The target was a bacterial carrier domain-containing protein.

Target sequence: MEELLTKVRTAFQSAFSIDPQTVTIDTVPSDVPAWDSMGHVTLASSLEQAFGLTFDVDDLMAMEDVKSICRVVQSKLGQVQRA

Starting nanobody: DVQLVESGGGLVQAGGSLRLSCAASGFTFSSHSMYWGRQAPGKGREWVSGINASGFFTAYASSVKGRFTISRDNAKNTLYLQMNNLKPEDTALYYCVKSLPPGVSWGSADDENYYWGQGTQVTVSS

Backbone model:
């Protein structure tokens, strides 16, 4: 979880040019001004690079906040290991 | 019982506009991502647009981007699709689609986790 959150924070820094330390498990889009619909696509791309994953539209739709991002990433990493 | 009732379809000339509505019941609408899909005569179903539960993220198929706008009103349990600059290629039966609950969709690919409405016909004449 801490290693996962560290990579998520790096993705936020890459996507939005913000201090990664401000990103917590409780962070929501209203906390991050750049996290709008376009920013969401940029963030998803940064997350793909950080974790070596590929997200589909359903994955992006499920990423409602940092907590949801962590759950989606964990689930996707579990799928890759089972493949 | 989950119900999705589409309306607002009709016959329109190329270049025209239509606004589709989908009245949702039988589930907590505000907790689910919603989609519009379509099926042209003799073709398979095609994804058109999606919107997440809170409404901050929207996505579009390349064929409709810039012309269609998805929106939702969580207070009215209603999903919308504003379709502008319609083309004959947009002729199809348009379906409202309920996605999985937020916590379930991660890693599930089961078709039973999607619910499709009956559809509303859109016909665009040249």
């Amino acid at each position: 979880m801490e290693e996962l959150l560290t990579k998520v924070r790096t993705a936020f820094q890459s996507a939005f040019s913000i201090d990664p330390q401000t990103v917590t498990i409780d962070t929501v889009p209203s906390d991050v001004p750049a996290w709008d619909s376009m920013g969401h696509v940029t963030l998803a791309s940064s997350l793909e690079q950080a974790f070596g994953l590929t997200f589909d539209v359903d994955d992006l739709m499920a990423m409602e906040d940092v907590k949801s991002i962590c759950r989606v990433v964990q689930s996707k990493l579990g799928q890759v290991q089972r493949a | 019982d989950v119900q999705l009732v589409e309306s607002g379809g009709g016959l329109v000339q190329a270049g025209g506009s239509l606004r589709l509505s989908c009245a949702a019941s039988g589930f907590t609408f505000s907790s689910h991502s919603m989609y519009w899909g379509r099926q042209a005569p003799g073709k398979g179903r095609e994804w058109v647009s999606g919107i997440n539960a809170s409404g901050f993220f929207t996505a579009y198929a390349s064929s409709v981007k810039g012309r269609f706008t998805i929106s939702r009103d969580n207070a009215k349990n209603t999903l919308y699709l504003q379709m502008n600059n319609l083309k004959p290629e947009d002729t199809a039966l348009y379906y409202c689609v309920k996605s999985l609950p937020p916590g379930v969709s991660w890693g599930s690919a089961d078709d039973e986790n999607y619910y499709w409405g009956q559809g509303t016909q859109v016909t665009v004449s040249s």

All structures and effects on binding here were computed rather than measured, and reflect how a predicted interface was judged.

The first variant combined S33N, N52F and P102I (numbered sequentially along the chain), and it ranked far lower than the starting design, which served as the reference. In CDR2, the binder's Asn52 had hydrogen-bonded to target Glu64 and rested against target Met61. Binder Ser33 had only grazed that methionine, and Pro102 had no consistent partner. The variant could not be placed reliably on the target, so its new contacts were unknown. A phenylalanine side chain cannot replace the asparagine's hydrogen bond, which may have mattered, but the three swaps could not be separated.

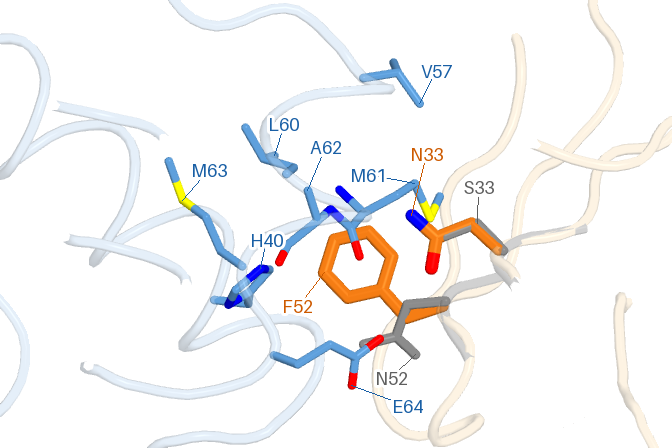
N52F and S33N are laid onto the reference pose near target Met61 and Glu64, with old side chains in gray, new ones in orange and target residues in blue. Throughout, dashed lines are the polar contacts of just the one model drawn; only those that persist from model to model count as bonds in the text.

Y35L, G50T and I51L together were predicted to impair binding severely. The binder's Tyr35, in CDR1, had formed a hydrogen bond with target Asp58 while leaning on target Met61, which Gly50 and Ile51 of CDR2 only brushed. No dependable binding mode emerged for the variant. Leucine has no hydroxyl to offer a carboxylate, and a branched threonine needs more room than glycine, so lost bonding and crowding were both possible causes.

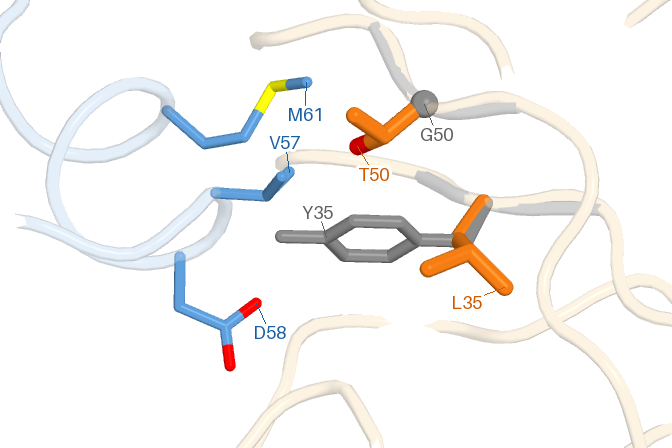
Y35L and G50T are overlaid on the reference pose beside target Val57, Asp58 and Met61.

A variant carrying Y35Q, F56W and F57V was computed to be strongly unfavorable. Besides replacing Tyr35, it altered two neighboring CDR2 rings: Phe56 had lain against target Pro29, Trp35 and His40, and Phe57 against target Ser37, His40, Leu60 and Met61. The new complex was too uncertain to interpret. Enlarging one ring and removing the other two plausibly spoiled the fit to this largely nonpolar surface.

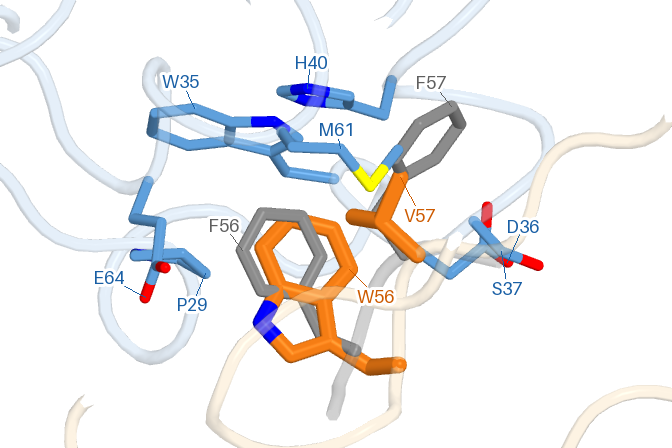
F56W and F57V are shown with target Pro29, Trp35, Ser37, His40 and Met61.

With S33A, A109F and E112D, the nanobody was predicted to bind better. In CDR1, Ala33 settled against target Met61, which the serine had scarcely reached. The CDR3 positions 109 and 112 had no persistent target contact before or after. A small nonpolar side chain suits a methionine neighbor, making Ala33 the most visible explanation, although it was not tested alone. All three swaps were carried forward as the new reference.

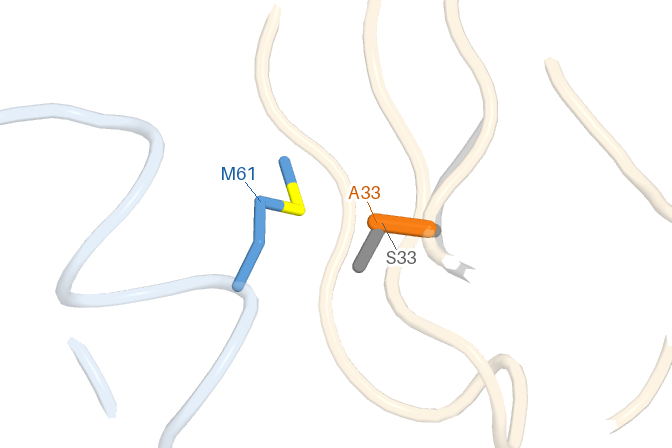
S33A is shown next to target Met61.

The combination of Y35V, G50E and T58V ranked lower than this reference. Binder Val35 lost the tyrosine's contacts with target Asp58 and Met61. The new Glu50 in CDR2 did reach the methionine, but it also brought a negative charge close to target Asp58. Binder position 58 kept its hydrogen bond to target Ser37, which ran through the backbone and did not require threonine. The likely trouble was that the target aspartate had exchanged a hydrogen-bond donor for a repelling neighbor.

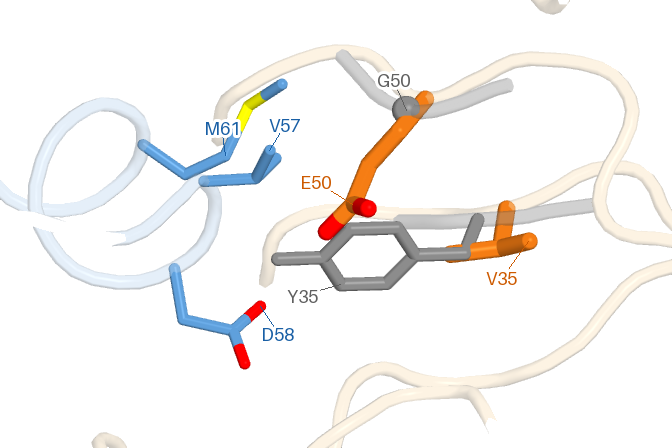
G50E and Y35V appear with target Val57, Asp58 and Met61.

On its own, F57L was predicted to be highly deleterious. In the reference, the binder's Phe57 touched target Ser37, His40, Val41, Leu60 and Met61, spanning two helical stretches. With leucine there, the prediction settled on no trustworthy arrangement. Since leucine is also hydrophobic, this single swap suggested that the site needed the reach and flat shape of the ring as well as its greasiness.

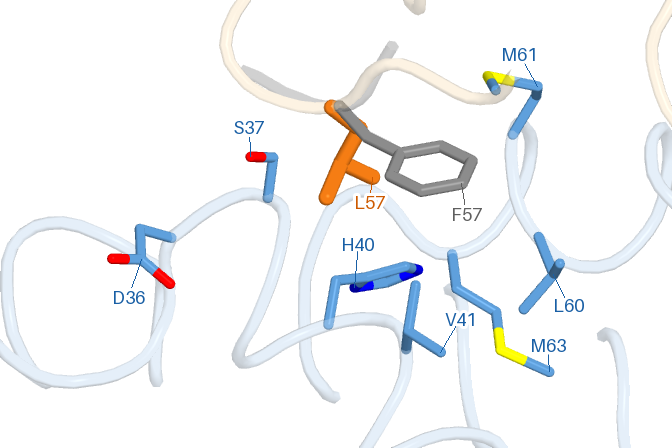
F57L is shown among target Ser37, His40, Val41, Leu60 and Met61.

Three CDR2 swaps, S54N, F56V and T58I, were computed to be very unfavorable as a set. Binder Ser54 had hydrogen-bonded to target Glu64, Phe56 had covered target Pro29, Trp35, His40 and Glu64, and the backbone of Thr58 had bonded to target Ser37. What survived was unclear, because the variant had no reliable placement. Valine was probably too short to cover the same patch, though the other swaps may have contributed.

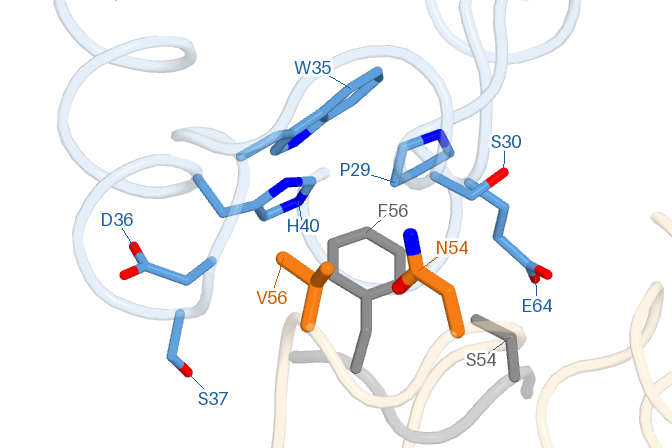
F56V and S54N are drawn with target Pro29, Trp35, His40 and Glu64.

S105G, in CDR3, was predicted to be neutral. The serine had made only glancing contact with target Asp58, and glycine did the same. The hydroxyl apparently contributed little in this setting, and the extra backbone freedom of glycine brought no evident gain. The swap was not kept.

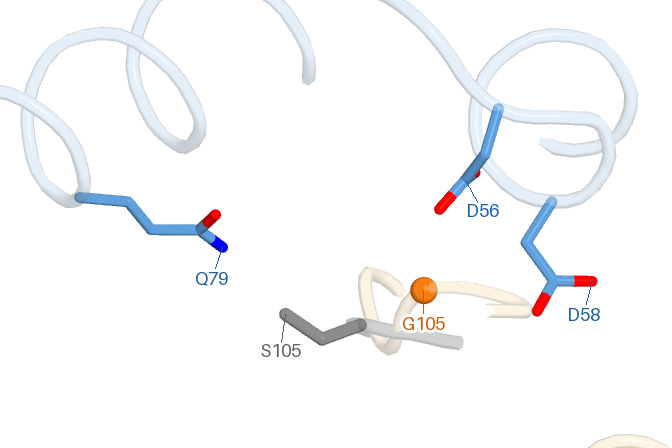
S105G is shown near target Asp56, Asp58 and Gln79.

Pairing A53K with W106M was predicted to impair binding. In CDR2, Lys53 retained the backbone hydrogen bond to target Glu64 and added packing against it. In CDR3, Met106 rested on target Asp58, whereas the reference's tryptophan had only skimmed target Asp56 and Asp58. Elsewhere, framework Trp47 gained contact with target Val57 and binder Ser105 bonded to target Asp59, while binder Phe56 came away from target Trp35. That loss may have outweighed the gains, but the contacts did not clearly explain the result.

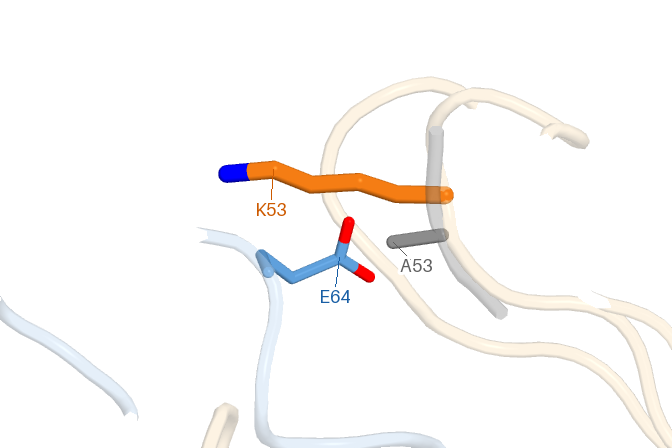
A53K is shown beside target Glu64.

The variant with A33D and A53P ranked far below the reference. Binder Ala33 had sat against target Met61, and the backbone of binder Ala53 had bonded to target Glu64. Without a credible model of the variant complex, two explanations remained open. Aspartate put a charge beside a nonpolar side chain on an already acidic surface, while proline removed a backbone NH and restricted the shape of CDR2.

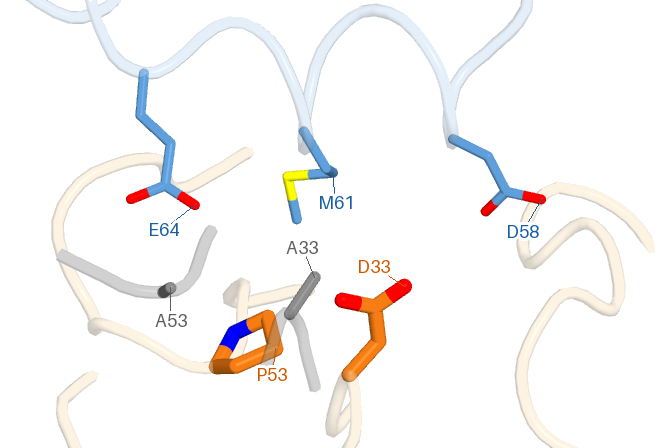
A33D and A53P appear with target Asp58, Met61 and Glu64.

Changing CDR2 through I51V, N52M and F56S was predicted to be strongly deleterious. Binder Ile51 had been marginal to the interface, but Asn52 had bonded to target Glu64, and Phe56 had covered the patch around target Pro29 and Trp35. The variant's position on the target was left unresolved. Methionine lacks the amide of asparagine and serine offers little nonpolar surface, so the loop may have lost polar and hydrophobic support together.

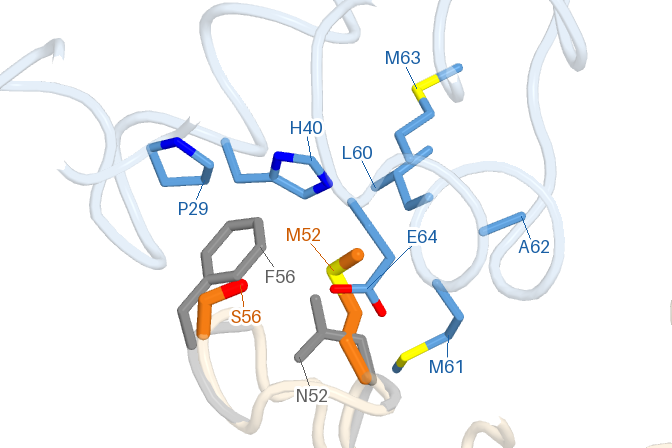
F56S and N52M are laid onto the reference pose near target Pro29, His40, Met61 and Glu64.

V104H and W106R, both in CDR3, were computed to be favorable. Binder position 104 had no regular target contact in either form, and Arg106 had none in this model, where the tryptophan had made slight ones. The gain appeared at binder Tyr114, which now packed against target Asp58 as well as hydrogen-bonding to it. Added positive charge might have suited the acidic target, or the loop might have shifted helpfully, but no direct contact established either idea. This variant became the reference.

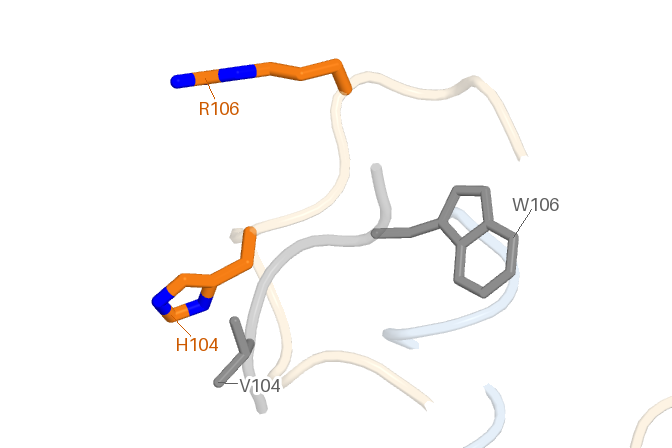
W106R and V104H are shown with the old binder laid onto the new pose and no target residue close enough to draw.

The triple swap F56V, F57W and T58L ranked much lower. Binder Val56 gave up the phenylalanine's patch and merely brushed target Ser37. Binder Trp57 reached over to target Pro29, Trp35 and Asp36 and hydrogen-bonded to target His40 and the Met63 backbone, but no longer packed against target Val41, Leu60 or Met61. Binder Leu58 preserved the backbone bond to target Ser37.

Farther away, the backbones of binder Leu100 and Gly103 gained bonds to target Asp58 and Asp59, while binder Tyr35 left target Met61 and binder Ser54 lost a backbone bond to target Glu64. It seemed that one large ring could not do the work of two phenylalanines, even with new hydrogen bonds.

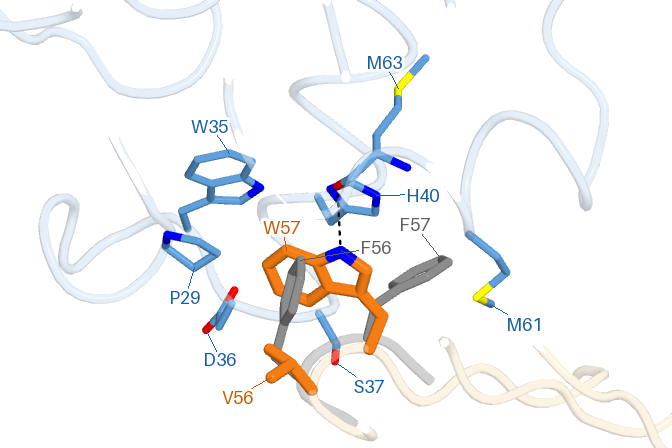
F57W and F56V are drawn with target Pro29, Trp35, Ser37, His40, Met61 and Met63.

The single CDR3 swap S99L was predicted to improve binding. Serine had hardly touched target Asp58, whereas the longer leucine packed against it. Binder Ser54 lost its backbone bond to target Glu64, though it still hydrogen-bonded to that residue. Leucine cannot pair with a charge, so the benefit probably came from filling space beside an aspartate that already had polar partners. Leu99 was kept in the reference.

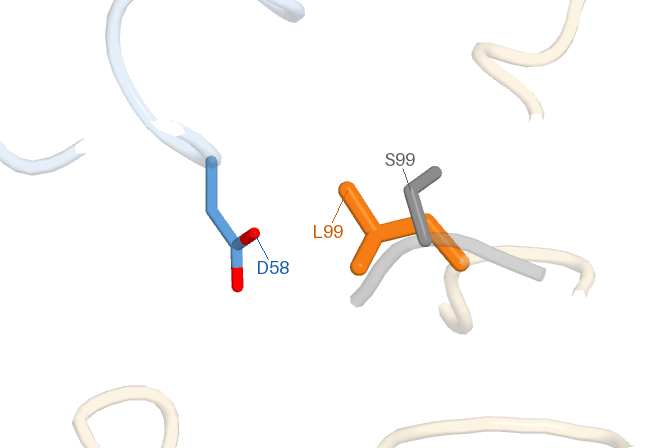
S99L is shown next to target Asp58.

Y114R, also in CDR3, was computed to be unfavorable. The tyrosine had supplied both a hydrogen bond and packing to target Asp58, and arginine replaced these with a salt bridge. Opposite charges attract, but pairing them costs hydration and restrains a flexible side chain. Here the rigid ring with its hydroxyl appeared to be the better partner.

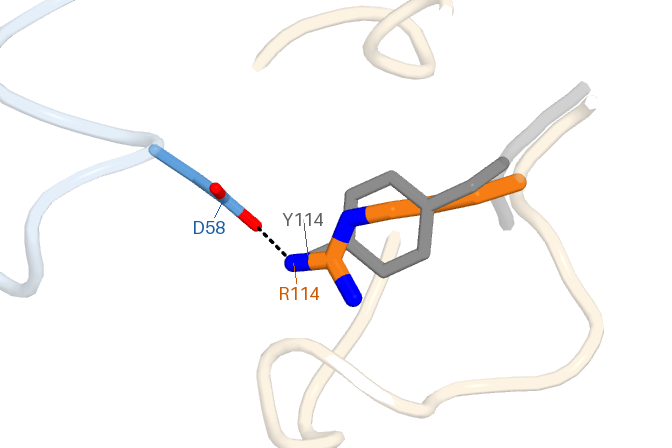
Y114R is shown with target Asp58.

Adding a hydroxyl in CDR2 with F56Y was predicted to impair binding greatly. Binder Tyr56 still lay against target Pro29, Trp35 and Glu64. It traded packing on target His40 for a hydrogen bond and made another to the backbone of target Met63. Those contacts did not by themselves explain so large a drop. Burying the hydroxyl may have cost more than its bonds returned, or may have nudged the ring out of its best position.

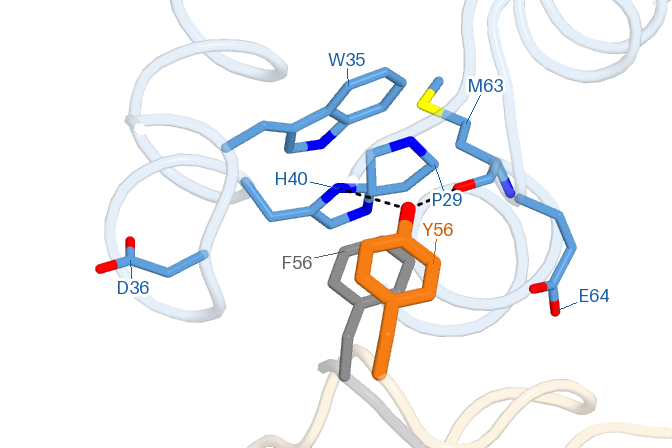
F56Y appears among target Pro29, Trp35, His40, Met63 and Glu64.

The best design overall was the reference established by S99L, carrying S33A, S99L, V104H, W106R, A109F and E112D. It ranked far higher than the start, although its interface was predicted with only moderate confidence.

Final sequence: DVQLVESGGGLVQAGGSLRLSCAASGFTFSSHAMYWGRQAPGKGREWVSGINASGFFTAYASSVKGRFTISRDNAKNTLYLQMNNLKPEDTALYYCVKLLPPGHSRGSFDDDNYYWGQGTQVTVSS

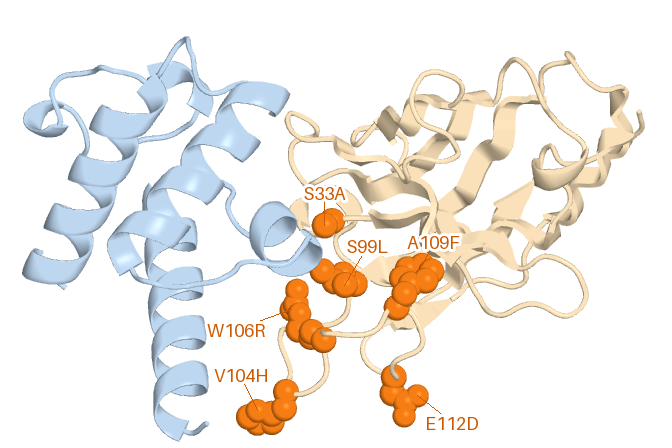
The whole final complex is shown with the target in pale blue, the binder in pale orange and the side chains that differ from the start as orange spheres.

For this target, the predictions favored phenylalanine at both binder positions 56 and 57, one over target Pro29, Trp35 and His40 and the other extending to target Val41, Leu60 and Met61. Even the conservative swaps F56Y and F57L ranked far lower. They also favored keeping the binder's Asn52, Ala53 and Ser54 as hydrogen-bond partners for target Glu64, and Tyr35 with a small Ala33 against target Met61, although these positions were only changed in combinations. Binder position 58 held target Ser37 through its backbone.

Around target Asp58, the preferred arrangement combined hydrogen bonds from binder Tyr35 and Tyr114 with packing from Leu99. Binder Arg106 added a salt bridge there in the final model, though it had shown none when introduced. The predictions argued against acidic side chains near target Asp58 or Met61, against shrinking the interface rings, and against giving up aromatic packing for an extra hydrogen bond or salt bridge.